# Shaping a minibinder for a cyanobacterial response regulator

A lone tyrosine is the only aromatic residue in a largely helical patch of our target, a response regulator from Cyanophyceae. Facing it is a 74-residue minibinder that uses two helices at the interface.

Target: MPLAENPKIAIAPLILLVEDNEANIQTTTSYLTALNYRIIVAKNGEEAVSMAKANSPDIILMDIQMPGIDGLEATRQIRLDPNLINTPIIALTALAMEGDRERCLAAGANDYVSKPIKLRQLNLLIQQTLGSVN

Starting binder: SEEEKEEEIEKLNEMQFLIWDILMDINRMMEKVKSKKSGYSEEEKKFLLKILRFARKFLFKMLKILEELEKRLQ

Here is the predicted structure of the unmutated complex.
Amino acid sequence: MPLAENPKIAIAPLILLVEDNEANIQTTTSYLTALNYRIIVAKNGEEAVSMAKANSPDIILMDIQMPGIDGLEATRQIRLDPNLINTPIIALTALAMEGDRERCLAAGANDYVSKPIKLRQLNLLIQQTLGSVN
Amino acid sequence: SEEEKEEEIEKLNEMQFLIWDILMDINRMMEKVKSKKSGYSEEEKKFLLKILRFARKFLFKMLKILEELEKRLQ
Repeated sequence: MPLAENPKIAIAPLILLVEDNEANIQTTTSYLTALNYRIIVAKNGEEAVSMAKANSPDIILMDIQMPGIDGLEATRQIRLDPNLINTPIIALTALAMEGDRERCLAAGANDYVSKPIKLRQLNLLIQQTLGSVN
Repeated sequence: SEEEKEEEIEKLNEMQFLIWDILMDINRMMEKVKSKKSGYSEEEKKFLLKILRFARKFLFKMLKILEELEKRLQ
């Protein structure tokens, strides 16, 4: 059995990517798929909440600054589900103001990545986050 | 040697990381060009987006080639 970029995982982790920009979706999903992650995509906050409940992803990547979508509110709603209280959520944020980090964490995100996103750094944080849960 | 293969794989991985970073930069540039505040005419937007989309397609093809080369070394 050939080893992928994610060795020692019997079942590839399921990532819920919450993003509405098609180019970012294509690039991020292509990158993570090449690393043998499984990806499902939600394009708005309502979709993110419903897909998180239906699929129980291993980790959620939440773009906080989607146009017309409040990623912080979606994060709060996901945390209201007792089955998802421990699901890791990484916020993808511009971090433009001093309080942005605190707002992400207060909404229930476990960590954040500031934009512009370096995909290698994102993967390292995903691995660290999944490793600490197991 | 096994050490030479590992060094070659590291070089291929670093090239791939650079291309992924460029793809993210192109995505940001496409957003800026599409923005109503960009100041570009509709003709300029179409031209610039055409170039940026072509560059994205080319870079994804390069990633496929590098991935295939990496597989052959493993």

All structures and effects on binding here are computer predictions, not bench measurements. Each mutant is built from, and compared with, the working design, the best so far.

## 1. M24L/R28V/E31D/R56L

Binder M24 packs against target T27 and L119, and R28 against target P116. Binder E31 hydrogen-bonds to target N21, and R56 to target A23, Q26 and T27. The mutant badly underperforms in silico. No reliable pose emerges, perhaps because so many contacts change together.

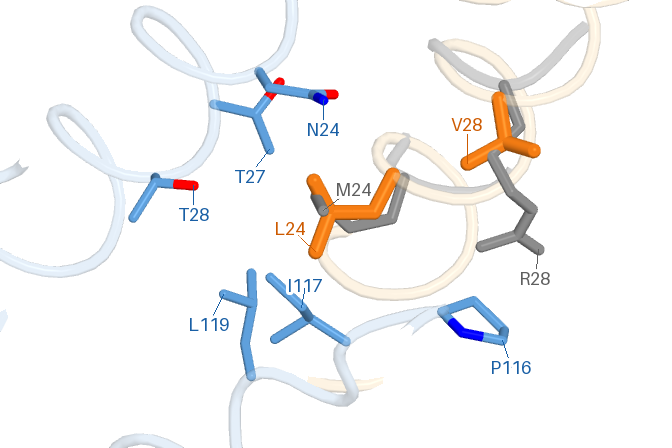
M24L and R28V near target T27, P116 and L119, with old side chains gray, new ones orange and target residues blue. Only one of the repeated predictions is pictured each time, with dashes for its possible hydrogen bonds; the text goes by what most predictions agree on, which may be fewer bonds.

## 2. E14N/D21Y/R28M/R56K

Binder E14 forms a salt bridge with target R120, D21 grazes target K118 and L119, and both arginines change again. These mutations are expected to hurt greatly, and the binder's placement becomes uncertain. Lysine keeps R56's charge but may not reproduce its hydrogen bonds.

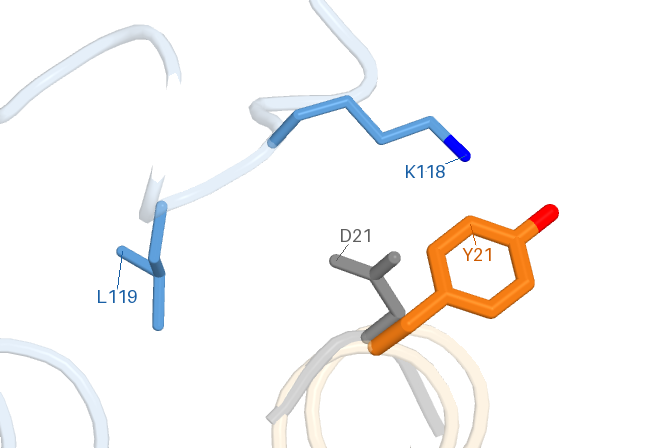
D21Y, overlaid on the working design's pose, beside target K118 and L119.

## 3. E14T/E31D/R56M/F60M

Alongside the binder's polar contacts at 14, 31 and 56, this mutant changes F60, which lies against target Q26 and T27. It is far inferior by the score, with no dependable pose. Methionine offers neither arginine's hydrogen bonds nor phenylalanine's flat face, which may contribute.

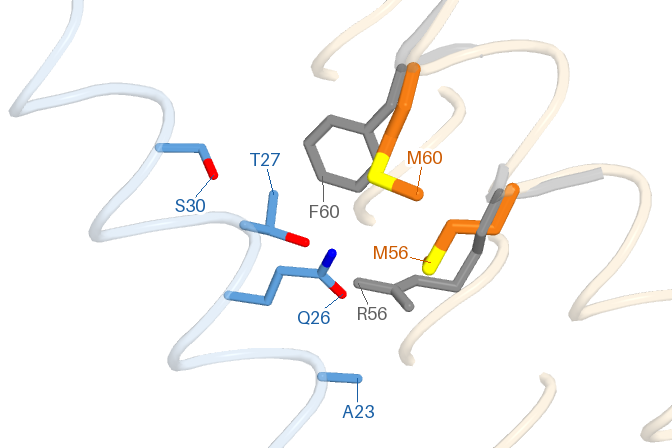
R56M and F60M, overlaid on the working design's pose, near target A23, Q26 and T27.

## 4. F17D

Binder F17 rests against target R120. Aspartate here is expected to hurt severely, and the model cannot place the binder. In this background, a possible charge pair apparently fails to make up for the ring's packing.

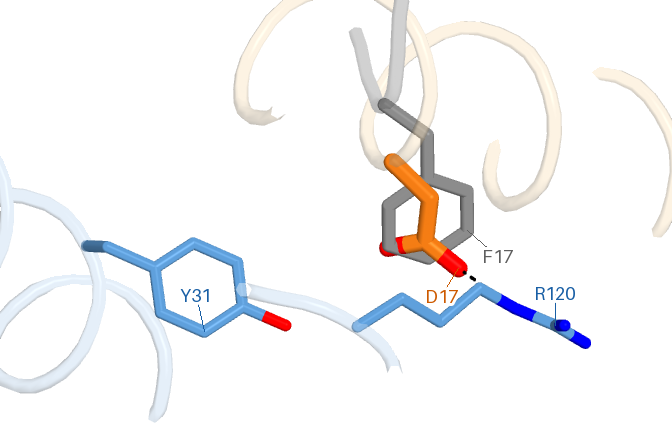
F17D beside target Y31 and R120.

## 5. E14L/F17G/M24I/E70R

Binder E14 and F17 both meet target R120, M24 lies on target T27 and L119, and E70 has no lasting contact. In silico, the mutant underperforms by a wide margin. It has no trustworthy pose; glycine may destabilize the first helix, and branched isoleucine may fit poorly.

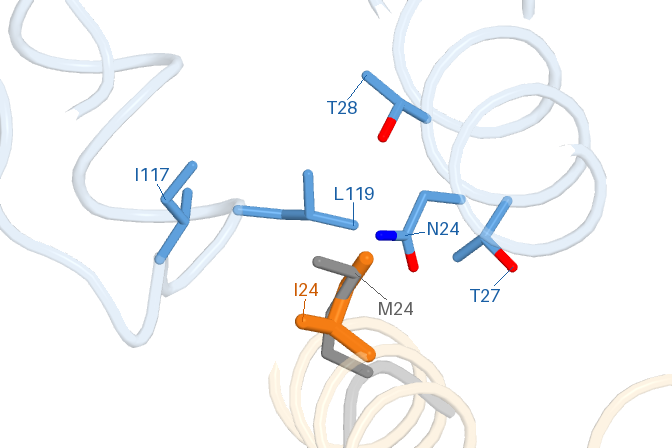
M24I among target N24, T27 and L119.

## 6. E14D/F17D/M24H/E31Q

These mutations alter the binder's contacts with target R120, T27, L119 and N21. By the score, the result is inferior. The pose is unresolved, though polar histidine plausibly suits the surface of target L119 less well than methionine.

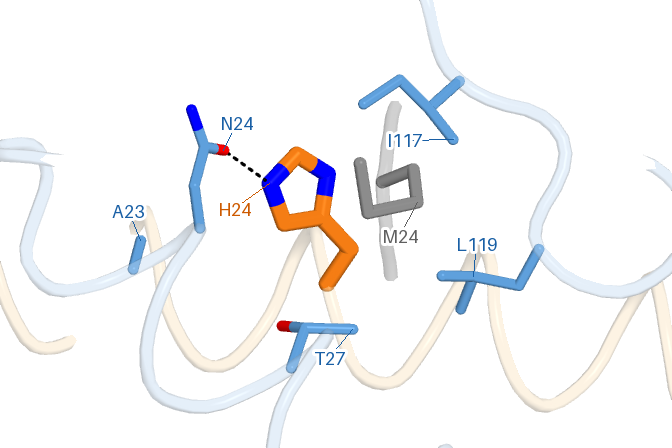
M24H near target N24, T27 and L119.

## 7. E14Q/F17R/D21E/E31I

Binder E14 and F17 engage target R120, D21 brushes target K118 and L119, and E31 bonds to target N21. A large underperformance follows in silico, without a convincing pose. The new arginine might repel target R120 just as a neighboring negative charge disappears.

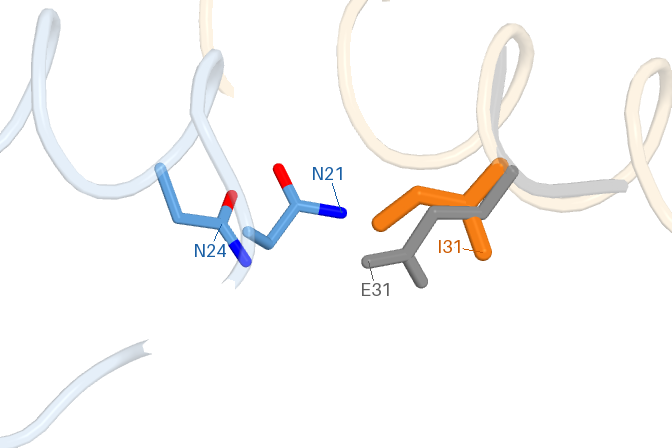
E31I, overlaid on the working design's pose, beside target N21 and N24.

## 8. N27D

Binder N27 sits against target A23 and hydrogen-bonds to its backbone and to target N24 and T27. This single mutation is expected to hurt greatly. No secure pose remains. Aspartate matches asparagine's size but lacks its hydrogen-bond donor, so the amide probably matters.

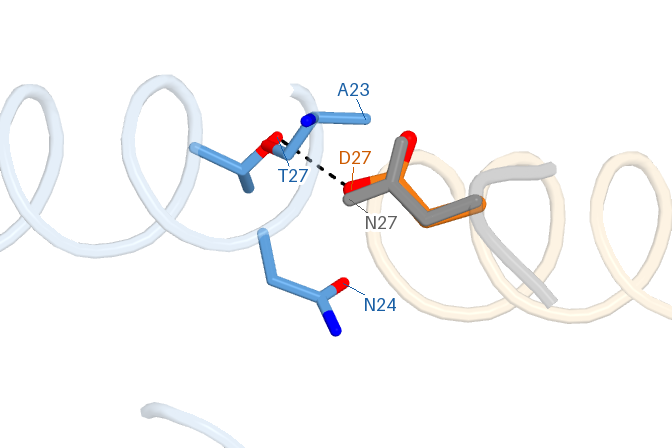
N27D among target A23, N24 and T27.

## 9. F17L/L23G/R56L/F60V

Binder F17 covers target R120, L23 grazes target T27, and R56 and F60 meet the stretch from target A23 to T27. The score rates this mutant far inferior. Its docking is uncertain, possibly because all the replacements are smaller and leave gaps.

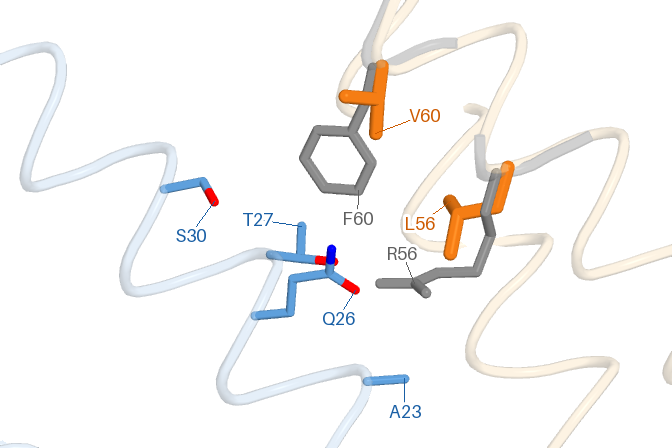
R56L and F60V, overlaid on the working design's pose, near target A23, Q26 and T27.

## 10. E14R

This mutation reverses the charge of binder E14, the salt-bridge partner of target R120. It underperforms in silico. The new arginine makes no persistent contact, and like charges probably keep it away from R120.

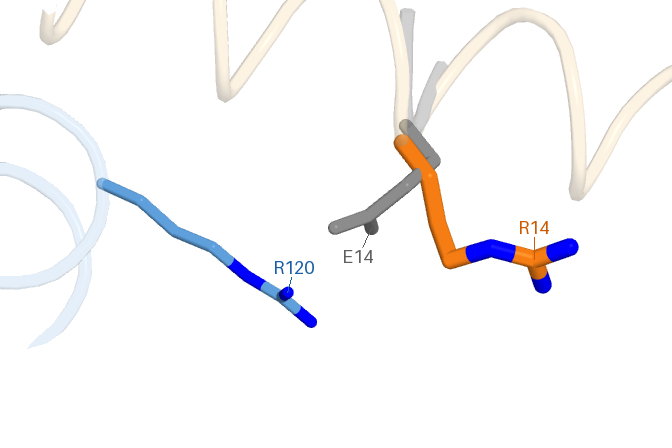
E14R beside target R120.

## 11. E14K/F17A/L23F/F60V

Binder E14 and F17 contact target R120, while L23 lightly touches target T27 and F60 packs against it. The combination is expected to hurt considerably. No credible pose is found; lost ring packing and charge repulsion are both candidate causes.

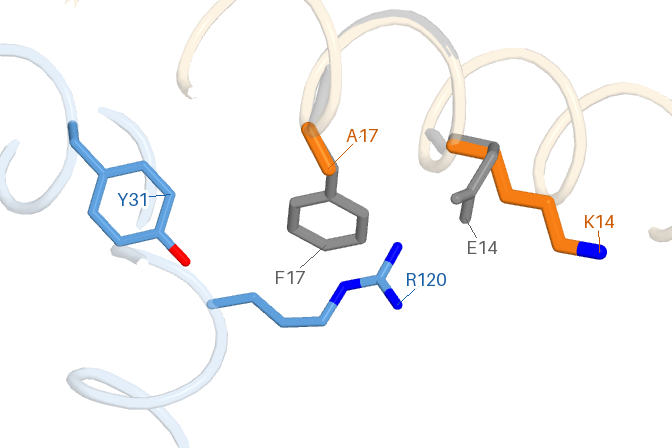
F17A and E14K, overlaid on the working design's pose, near target Y31 and R120.

## 12. E14Y/F17M/W20M/N27V

Binder W20 spans target T27, S30, Y31 and L119. It changes along with both partners of target R120 and the hydrogen-bonding N27. The mutant proves much inferior by the score and cannot be docked reliably. Valine lacks the amide that N27D already suggests is important.

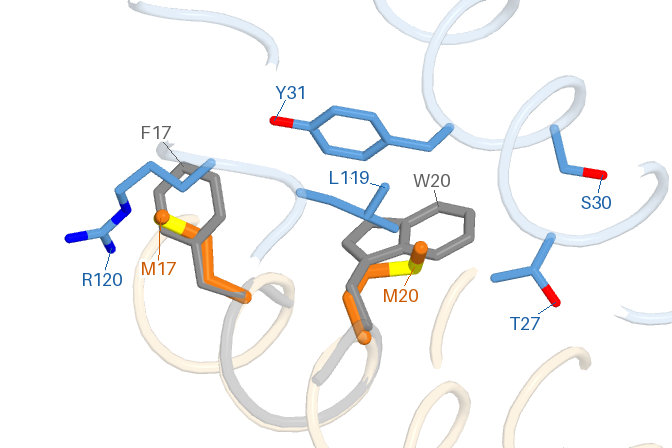
W20M and F17M, overlaid on the working design's pose, near target T27, S30, Y31, L119 and R120.

## 13. W20Y

Now binder W20, lying across target T27, S30, Y31 and L119, changes alone. Tyrosine outperforms it in silico, and the mutant becomes the working design.

Binder Y20 keeps the packing against target S30, Y31 and L119 and adds hydrogen bonds to the side chain and backbone of S30. Binder L23 now packs against target T27. The gain likely comes from a ring that covers the nonpolar surface while its hydroxyl reaches a polar partner.

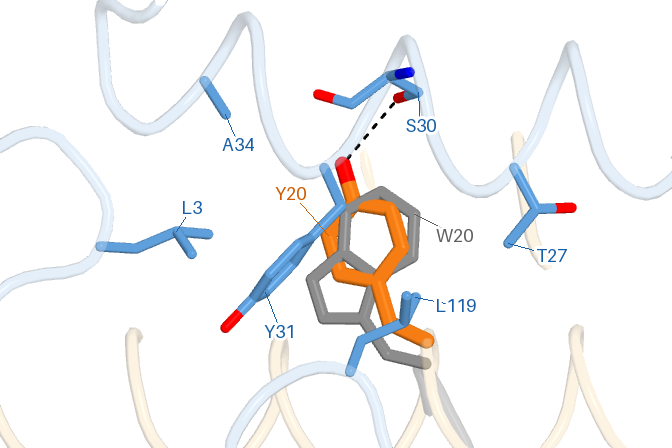
W20Y among target T27, S30, Y31 and L119.

## 14. E14K/D25E/E31R/E70I

In the new working design, binder E14 pairs with target R120, and E31 packs and hydrogen-bonds with target N21. Binder D25 grazes target K118, while E70 has no regular partner. The mutations are expected to hurt. Binder R31 only skims target N21 and N24, and the other replacements make no sustained contact. Added positive charge may suit this site poorly, given target K118 and R120.

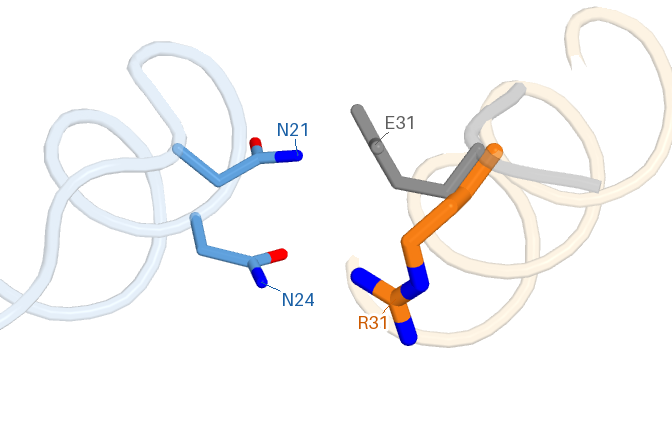
E31R beside target N21 and N24.

## 15. F17T/L23A/E31K/E70M

Binder F17 now lies against target Y31 and R120, L23 against target T27, and E31 against target N21; E70 remains free. This mutant underperforms heavily in silico.

Binder T17 keeps the ring's partners and M24 gains packing on target N24. However, binder A23 and K31 hardly reach the target, and E14 loses its salt bridge. Thinner packing over target T27 is one possible cause.

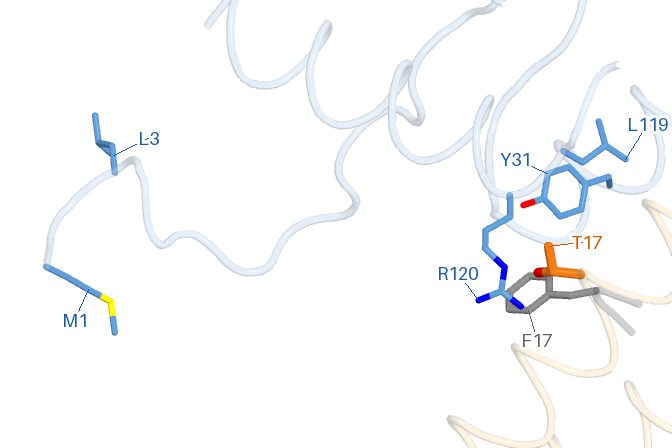
F17T near target Y31, L119 and R120.

## 16. F17D/E31A/L52Y/E67R

Binder F17 packs against target Y31 and R120, and E31 bonds to target N21. On the binder's second helix, L52 has no stable contact and E67 brushes target A34. The mutant is superior by the score and becomes the working design.

Binder D17 only grazes target Y31 and R120, A31 target N21, and R67 target S30 and A34. Binder Y52 finds no steady partner, and E14 loses its salt bridge. These contacts do not explain the gain, and no single mutation can be credited. Since F17D alone is very harmful in the starting design, its effect seems to depend on context.

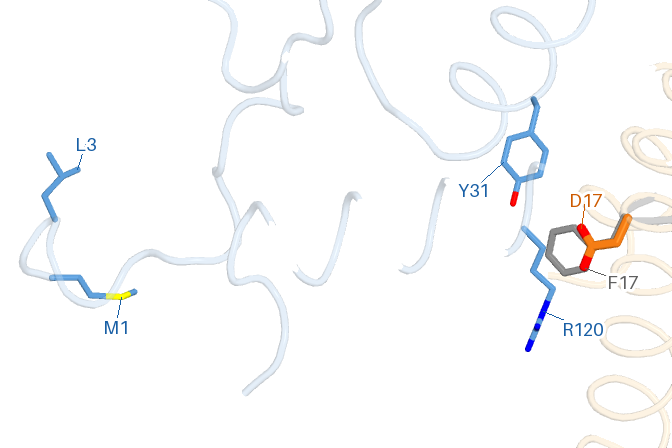
F17D near target L3, Y31 and R120.

## What this target wants

The best design carries F17D/W20Y/E31A/L52Y/E67R. It far outperforms the start in silico, with a confidently predicted interface.

Final binder: SEEEKEEEIEKLNEMQDLIYDILMDINRMMAKVKSKKSGYSEEEKKFLLKIYRFARKFLFKMLKILRELEKRLQ

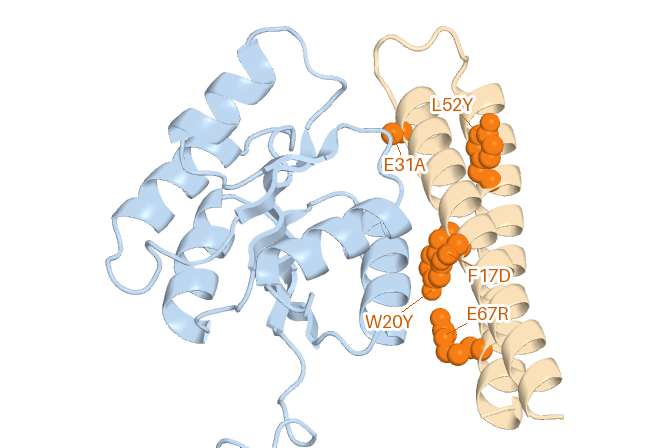
The final complex, with the target pale blue, the binder pale orange and side chains that differ from the start as orange spheres.

The predictions favor tyrosine at binder position 20, packing against target T27, S30, Y31 and L119 and hydrogen-bonding to S30. They also favor asparagine at binder position 27, bonding to target A23, N24 and T27. Single mutations support both choices.

Around these, the modelled interface uses nonpolar binder side chains: L23 on target T27, M24 on target T27 and L119, and F60 on target Q26 and T27. Binder R28 packs against target P116, while R56 lies on target A23 and hydrogen-bonds to Q26. Every mutant altering these positions fares worse, though always with other mutations present.

The predictions argue against aspartate at binder position 27, positive charge at 14, and stripping several central contacts at once. The binder's ring at 17, salt bridge at 14 and hydrogen bond at 31 appear dispensable, at least in the final combination.